# Reading a Toxin's Helical Face, One Substitution at a Time

The most distinctive residue of this site is an arginine on a helix, which the starting antibody holds in several ways at once: by opposite charge, by hydrogen bonds and by side-chain packing. It belongs to a RelE/StbE-family addiction module toxin from Pseudomonadota. Toxins of the RelE type are best known for cutting messenger RNA and are held in check by a partner antitoxin.

Target sequence: MGMRIIAFSTLRDYADKHPAAKVALIRWHTVMKAGTFASMSEVQSAFPKAKVLNADRVRFPISGGNYRLIAAFDFEKQIVFVKFLGAHAEYDAVDALTVSQY

The binder is an antibody Fv, a heavy and a light variable domain.

Starting design: VH: EVQLVESGGGVVQPGRSLRLSCAASGFTSNDLEMHWVRQAPGKGPEWVAVIDYDGSYKHSADSVKGRFTISRDNSFNTLYLQMNSLGPEDTAVYYCARPEVLDDSDDWLYFLKFWGQGTLVTVSS VL: QSVLTQPPSVSGAPGQRVTISCTGSSSNIRGFPLVHWYQQLPGRAPKLLIFDNNKRRSGVPDRFSGSKSGTSASLAITGLQTEDEAYYYCQSLSTDDDGEVFGGGTKVTVL

Computed backbone of the complex, before any changes:
């Protein structure tokens, strides 16, 4: 069993409005839903270009970094929460450690 | 009704360049990306490159990085592969391919559904 | 570099079962989460047969089935028929370089 993503509709709605992000979001979703990650080390191994922000948050480059996805992980429950998804410029305007748009 | 037709293949000498084309028809403008995949004689397919719907994102396999460039012209629904510094290892049938994304209520299904017939590139002295 | 490994060939008599394996080159969590299978007849482009490990494309007979356990996937053909003689390839997404990865292919020979 893979990670439970909160929420797939967030990814789908964003991809529908931003076609340039769609394939990268599909790839992120595919790896997350099929993967079982016990630690940040395992997440970083699966996504070498991602940046661990703190104990539970990771920033992922999407579409070559044109977009950013911030997710928070609950490794015990195997849940990943999408906290932010936006263009690079929108990311620069938020506090990555506290943002919770979703 | 959906069609992908590759052209531009042929026999070339090592070190030379070649440009492949892929004409797409029967698609709407909502298809987002296209791929080149090659298959050397007697081998499995090898993914070569992808370009997104507007060309803003491109990515190539390490085996061709720096030598091959994927591009597209959406005015003519055409995909290109510019191949430079060709060597014998580049001999293959080159396919253009396009994914299908099936969207259901809580999942995406992504796979390369549409393939052209291929165009043969032979690099030989 | 991510690699999917398949046996180069398998064979069986008509009516028998054959199985084709597809194994990732790494045992870590970068494995291949979803595997697709393609059939390629001589002189033709590959055609999708099985997607998402075990889902058959419309029109594919139910004697074709796919499965996955850990970093290994399998395509099974039961009730083998002469028209099943072809090359079969597995494919998945690469998490290392955002590309696609194909196996080297397995020739199925019907005896």
């Amino acid at each position: 069993m893979g990670m439970r993503i909160i929420a797939f509709s967030t990814l789908r709605d964003y991809a529908d409005k931003h076609p340039a992000a769609k394939v990268a979001l599909i790839r992120w979703h595919t790896v997350m839903k099929a993967g079982t990650f016990a630690s940040m080390s395992e997440v970083q191994s699966a996504f070498p270009k991602a940046k661990v922000l703190n104990a539970d948050r990771v920033r992922f480059p999407i579409s070559g970094g044109n977009y950013r996805l911030i997710a928070a992980f609950d490794f015990e429950k195997q849940i990943v929460f999408v906290k932010f998804l936006g263009a690079h410029a929108e990311y620069d305007a938020v506090d990555a450690l506290t943002v919770s748009q979703y | 009704e959906v069609q992908l037709v590759e052209s531009g293949g042929g026999v070339v000498q090592p070190g030379r360049s070649l440009r492949l084309s892929c004409a797409a028809s029967g698609f709407t403008s909502n298809d987002l990306e296209m791929h080149w995949v090659r298959q050397a004689p007697g081998k499995g397919p090898e993914w070569v490159a992808v370009i997104d719907y507007d060309g803003s994102y491109k990515h190539s396999a390490d085996s061709v990085k720096g030598r091959f460039t994927i591009s597209r012209d959406n005015s003519f629904n055409t995909l290109y592969l510019q191949m430079n510094s060709l060597g014998p290892e580049d001999t293959a049938v080159y396919y253009c391919a396009r994914p299908e994304v099936l969207d259901d209520s809580d999942d995406w299904l992504y796979f390369l559904k549409f393939w052209g017939q291929g165009t043969l590139v032979t690099v030989s002295s | 570099q991510s690699v999917l490994t398949q046996p180069p060939s398998v064979s069986g008599a008509p009516g028998q079962r054959v199985t084709i394996s597809c194994t990732g080159s790494s045992s870590n969590i970068r494995g291949f989460p979803l595997v697709h299978w393609y059939q390629q007849l001589p002189g033709r482009a590959p055609k999708l047969l099985i997607f998402d490990n075990n889902k058959r494309r419309s029109g594919v007979p139910d004697r074709f089935s796919g499965s996955k356990s850990g970093t290994s996937a399998s395509l099974a053909i039961t009730g083998l028929q002469t028209e099943d003689e072809a090359y079969y390839y597995c494919q998945s997404l690469s998490t290392d370089d955002d590309g696609e990865v194909f196996g080297g292919g397995t020739k199925v020979t019907v005896l």

That arginine is R27. Binder residues carry the prefix H: or L: for their chain, while target residues have none. Numbering runs sequentially along each chain.

Every structure, contact and effect on binding described here was computed by a prediction model; none was measured in a laboratory.

In the starting model, the light chain gathered around R27. L:E100 formed a salt bridge with it, the backbones of L:D98 and L:G99 hydrogen-bonded to it, and L:L93 packed against it and T30. The heavy chain covered the neighboring helical surface. H:W108, in CDR-H3, lay across F8, L11, R12, A15, L25, I26 and H29, while H:D107 paired with K33. Each trial below changed two residues of the best design so far.

## Trial 1: H:W108Y and L:D98Y

The first substitution replaced the broad tryptophan at the center of CDR-H3, with its seven target neighbors. The second replaced L:D98 in CDR-L3, whose backbone hydrogen-bonded to R27.

The pair ranked worse in the prediction, so the starting design remained the best so far. Neither new tyrosine was placed reliably enough for its contacts to be read. A likely factor is size: tyrosine is smaller than tryptophan and may cover less of the nonpolar surface. The share owed to L:D98Y is unknown.

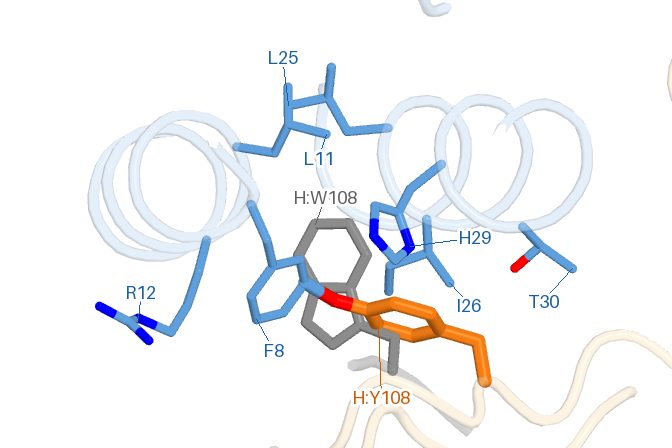
H:W108Y, with the old side chain in gray, the new one in orange and target residues, including F8, L11, R12 and I26, in blue. Here and below, any dashes link polar atoms that lie close in one sampled model; the text follows the consensus of the predictions, so the two can differ.

## Trial 2: L:P33V and L:L93D

L:P33, in CDR-L1, packed against V31 and A34. L:L93, in CDR-L3, rested on R27 and T30. The substitutions put valine at the first position and aspartate at the second.

Together they were predicted to be deleterious, and the starting design was kept. The model gave no dependable placement for either new residue. Aspartate could in principle attract R27, but it gives up leucine's nonpolar bulk, which may have mattered more here.

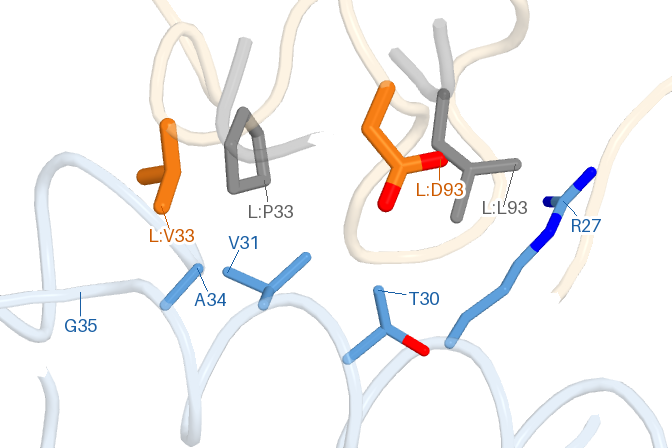
L:P33V and L:L93D near R27, T30, V31, A34 and G35.

## Trial 3: H:D104Q and H:D106R

Both substitutions removed an acid from CDR-H3. H:D104 had no lasting contact with the target, and H:D106 only skimmed F8 and H29.

This pair ranked better and became the best design so far. H:Q104 now sat at the edge of F8 and R12, while H:R106 touched F8 lightly. Such slight contacts do not explain the predicted gain, and the two substitutions were not separated.

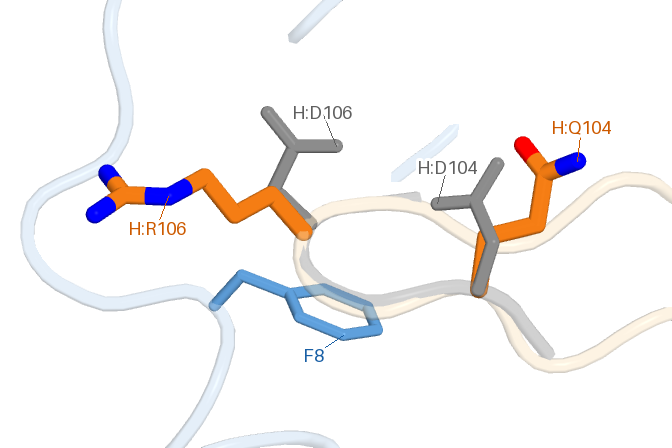
H:D104Q and H:D106R beside F8.

## Trial 4: H:L109I and L:L34G

H:L109, in CDR-H3, lightly touched K33. L:L34, in CDR-L1, lay loosely beside K33 and A34. One substitution changed the shape of a nonpolar side chain, and the other removed a side chain altogether.

The pair was expected to help by a large margin, and it was carried forward. H:I109 had no lasting target contact, and L:G34 made only a slight one with T30. The visible gains were elsewhere: H:D103 formed a salt bridge with R12, the backbone of H:Q104 hydrogen-bonded to R12, and L:R30 packed against E42. Less bulk may have let the loops settle differently, though which substitution mattered is unresolved.

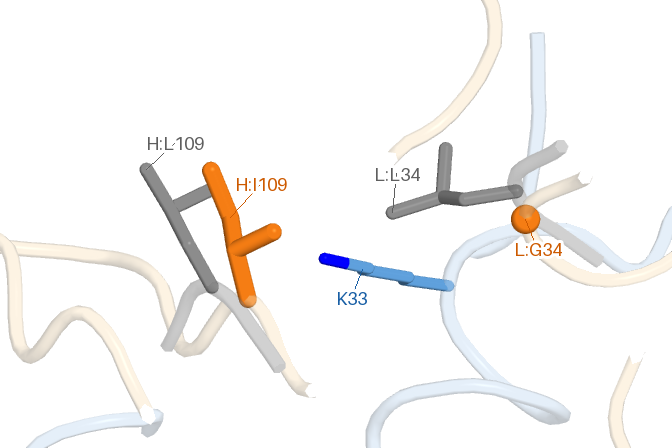
H:L109I and L:L34G near K33.

## Trial 5: H:D107E and L:R30E

H:D107 held K33 through a salt bridge. L:R30, in CDR-L1, both packed against and paired with the acidic E42. Both positions became glutamate, which lengthened one acid and reversed the charge of the other residue.

The combination ranked worse, leaving the trial 4 design in place. H:E107 still paired with K33, but L:E30 now leaned on F37 with its negative charge close to that of E42. That repulsion is a plausible cause, although the longer acid at H:107 may also have contributed.

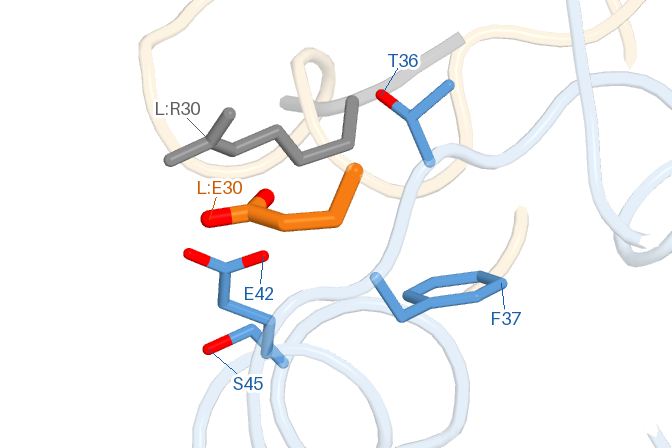
L:R30E near T36, F37, E42 and S45.

## Trial 6: H:D103V and L:L93V

H:D103 formed a salt bridge with R12, though it also sat near the like-charged D16. L:L93 packed against R27 and T30. Both became valine.

The prediction was far worse, and the trial 4 design stayed the best so far. H:V103 had no lasting contact, and L:V93 only grazed V31. Backbone hydrogen bonds to R12 from H:Q104 and H:S105, and to R27 from L:G99, also disappeared, while H:D107 gained packing against K33. Valine cannot replace aspartate's charge, and it is smaller than leucine; either loss could have contributed.

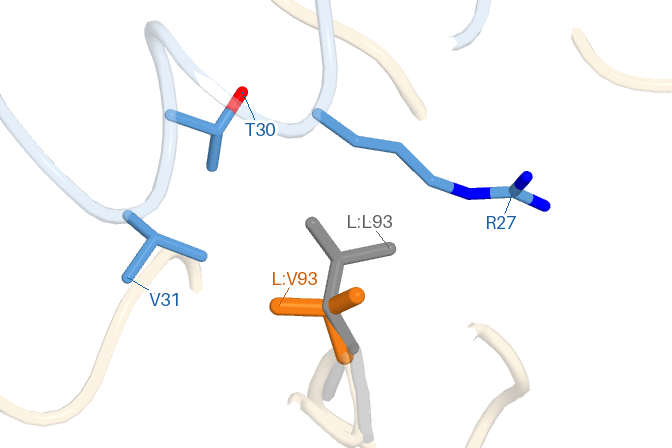
L:L93V near R27, T30 and V31.

## Trial 7: H:Q104D and L:L93I

The backbone of H:Q104 hydrogen-bonded to R12, and L:L93 again packed against R27 and T30. The first substitution restored the aspartate of the starting design. The second kept the side chain's size but moved its branch.

This combination was predicted to be beneficial and became the best design so far. L:I93 reached R27, T30 and V31, and H:D103 added packing against R12. There were costs: the backbone hydrogen bonds from H:104 and H:S105 to R12 were lost, as was the packing of L:R30 against E42. The wider nonpolar contact of isoleucine may account for part of the gain.

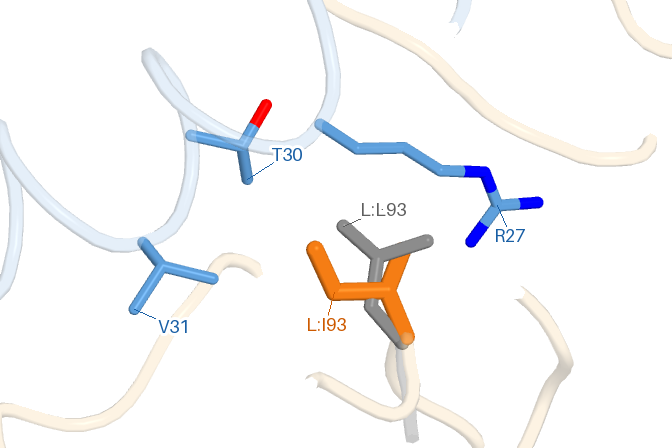
L:L93I near R27, T30 and V31.

## Trial 8: H:R106F and L:D98W

H:R106 lightly touched F8, and L:D98 sat at the edge of R27. Both were replaced by large aromatic residues.

The pair ranked far worse, so the trial 7 design was retained. H:F106 made only slight contact with F8 and R12, and L:W98 had no lasting contact at all. H:D103 lost its packing against R12 and L:G99 its backbone hydrogen bond to R27, outweighing a new backbone hydrogen bond from H:S105 to R12 and new packing of H:D107 against K33. The added bulk may have disturbed both loops.

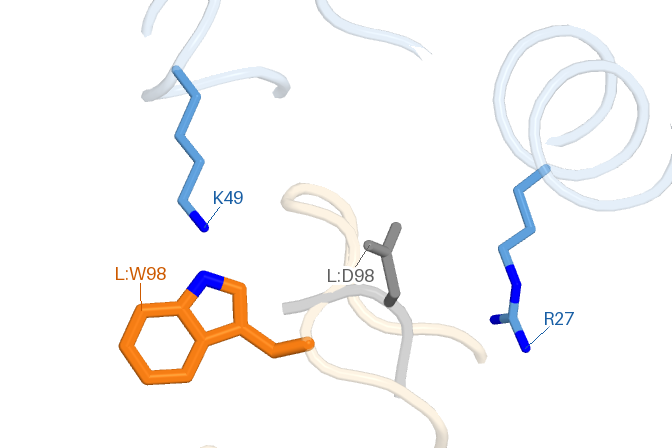
L:D98W near R27 and K49.

## Trial 9: H:D107E and H:W108N

H:D107 paired with K33. Its neighbor H:W108 covered F8, L11, R12, A15, L25, I26 and H29, and its backbone hydrogen-bonded to K33. The substitutions lengthened the acid and exchanged the tryptophan for a small polar residue.

Predicted binding suffered badly, and the trial 7 design stood. Neither new residue had a trustworthy placement. Asparagine offers neither the size nor the aromatic surface of tryptophan, a likely reason for much of the loss, though H:D107E was changed as well.

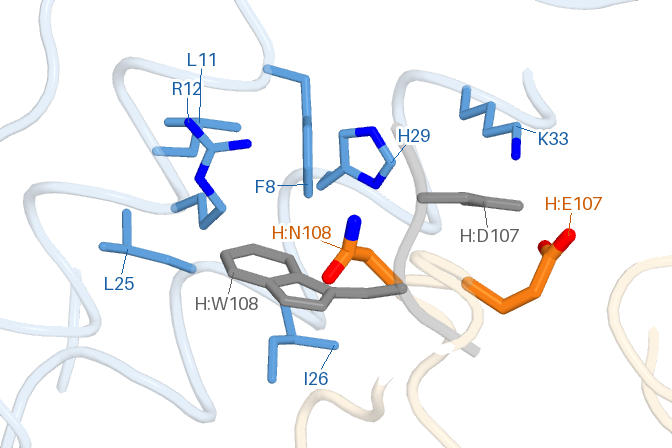
H:D107E and H:W108N near F8, L11, R12, L25, I26, H29 and K33.

## Trial 10: H:D104F and H:R106Q

H:D104 made slight contact with F8 and R12, and H:R106 with F8 alone. One substitution introduced an aromatic ring; the other removed a positive charge.

The pair was predicted to be neutral, so the trial 7 design was not replaced. Both new residues remained at the margin of F8 and R12, while H:D103 lost its packing against R12. With so little contact before or after, these positions may simply carry little of the predicted binding.

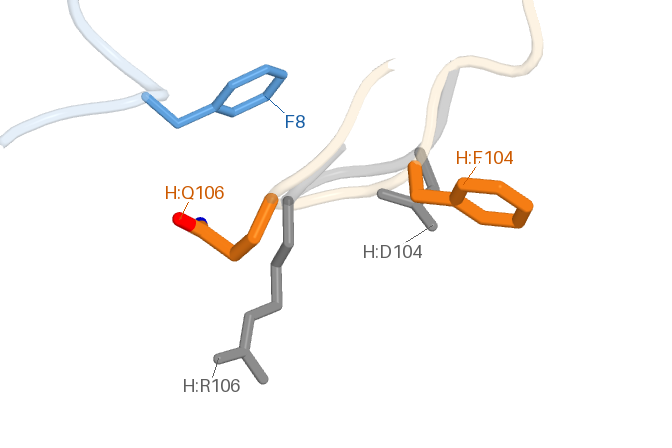
H:D104F and H:R106Q beside F8.

## Trial 11: H:D103W and L:F32W

H:D103 packed against R12 and paired with it through a salt bridge. L:F32, in CDR-L1, lay at the edge of A34. Both became tryptophan.

This combination ranked far worse, and the trial 7 design was kept. The model could not settle either tryptophan. At H:103, the substitution removed the negative charge facing R12, which probably hurt; the effect of L:F32W cannot be separated.

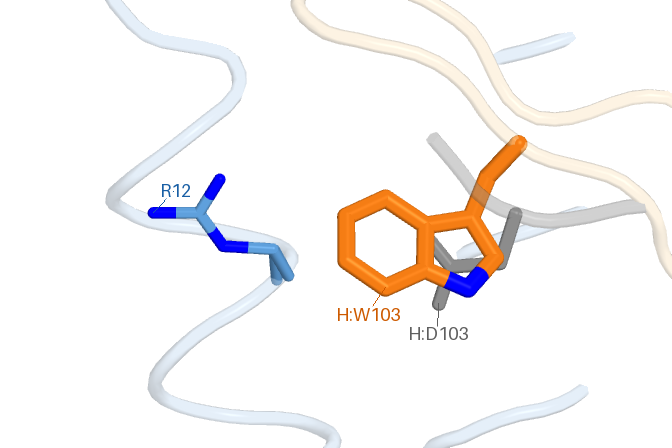
H:D103W beside R12.

## Trial 12: H:Y53V and H:D107T

H:Y53, in CDR-H2, packed against P19 and A20. H:D107 held its salt bridge with K33. Valine replaced the tyrosine, and threonine the aspartate.

The pair was expected to hurt, and the trial 7 design remained the best so far. H:V53 lost its lasting target contact, while H:T107 kept a hydrogen bond to K33 without the opposite charge. Loss of aromatic surface and loss of charge are both reasonable explanations.

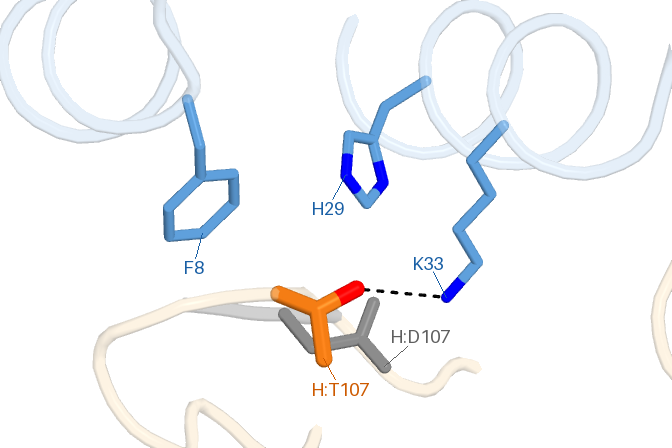
H:D107T near F8, H29 and K33.

## Trial 13: H:D107T and L:T95R

The same H:107 substitution, again replacing the salt bridge partner of K33, was joined by one in CDR-L3. There, L:T95 lightly touched V31, A46 and P48.

Once more the result ranked worse, and the trial 7 design was carried on. H:T107 hydrogen-bonded to K33, and L:R95 touched the same three residues as lightly as threonine had. The lost charge at H:107 fits the result, but L:T95R may have added to it.

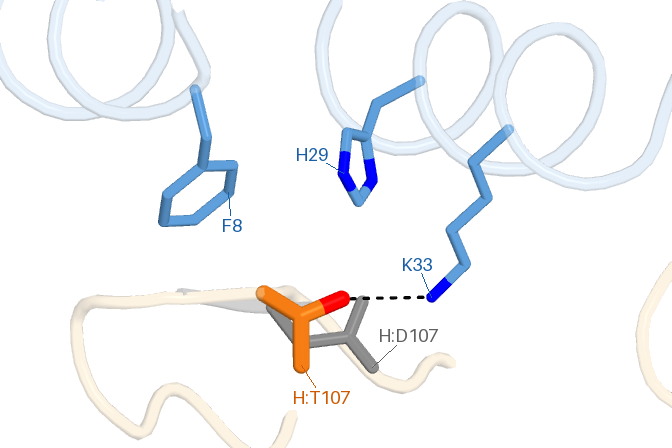
H:D107T near F8, H29 and K33, shown from the trial that also carried L:T95R.

## Trial 14: H:D103I and H:Y110I

H:D103 packed against and paired with R12, while H:Y110, also in CDR-H3, packed against I26. Both became isoleucine.

The substitutions were predicted to be strongly deleterious, and the trial 7 design was left unchanged. H:I110 still packed against I26, but H:I103 had no lasting target contact. The missing charge opposite R12 is the more visible loss, though the smaller side chain at H:110 is not cleared.

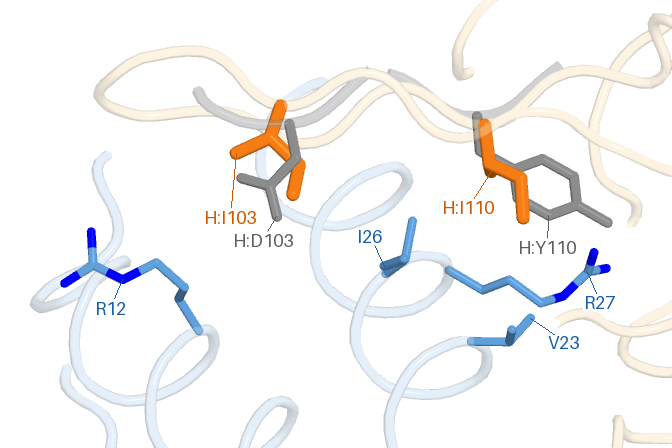
H:D103I and H:Y110I near R12, V23, I26 and R27.

## Trial 15: L:S27D and L:S94M

L:S27, in CDR-L1, had no lasting target contact, and L:S94, in CDR-L3, only skirted R27. The substitutions introduced an acid and a longer nonpolar side chain.

The prediction barely moved, so the trial 7 design was still the best so far. Neither new residue made a lasting contact, which fits a neutral result.

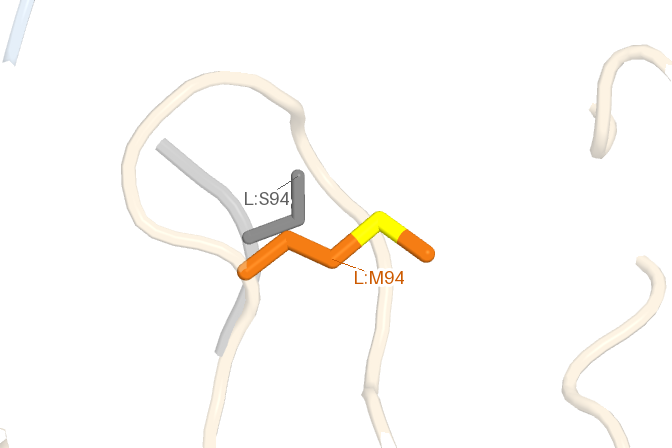
L:S94M, with no target residue close enough to be drawn.

## The final design

The overall best was the design from trial 7, which ranked far better than the start. It differs from the start by H:D106R, H:L109I, L:L34G and L:L93I; H:104 ended as the aspartate it began with.

Final design: VH: EVQLVESGGGVVQPGRSLRLSCAASGFTSNDLEMHWVRQAPGKGPEWVAVIDYDGSYKHSADSVKGRFTISRDNSFNTLYLQMNSLGPEDTAVYYCARPEVLDDSRDWIYFLKFWGQGTLVTVSS VL: QSVLTQPPSVSGAPGQRVTISCTGSSSNIRGFPGVHWYQQLPGRAPKLLIFDNNKRRSGVPDRFSGSKSGTSASLAITGLQTEDEAYYYCQSISTDDDGEVFGGGTKVTVL

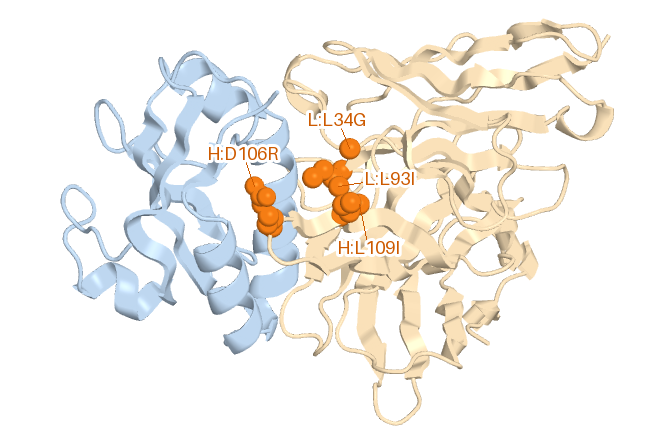
The whole final complex, with the target in pale blue, the binder in pale orange and the side chains that differ from the start as orange spheres.

## What this target wants from a binder

The predictions favor a broad aromatic residue at the center of CDR-H3, over the surface formed by F8, L11, R12, A15, L25, I26 and H29. Tryptophan at H:108 filled that role, and the trials with tyrosine or asparagine there ranked worse, each alongside a second substitution.

Around that center, the predictions favor acids facing the target's basic residues. Aspartate at H:103 suits R12: valine, tryptophan and isoleucine all appeared in trials that ranked far worse. Aspartate at H:107 suits K33. Threonine kept a hydrogen bond and glutamate could keep the salt bridge, yet no trial with either ranked better. All these tests included a partner substitution, so the evidence is consistent rather than clean.

At L:93, near R27, T30 and V31, a branched nonpolar side chain of isoleucine's size is favored over valine or aspartate, again with partners involved. Nearby, L:E100 supplies charge to R27 and L:G99 a backbone hydrogen bond. Large aromatic residues at L:98 are best avoided, as is a negative charge at L:30, close to E42. H:Y53 appears worth keeping against P19 and A20.

H:104 looks tolerant, having accepted aspartate, glutamine and phenylalanine without a predicted penalty in the combinations tried. H:106 accepted arginine and glutamine, but phenylalanine there came with a large predicted loss. The gains that came with H:L109I and L:L34G are a reminder that a substitution with little contact of its own may still matter, perhaps by changing how its neighbors meet the target.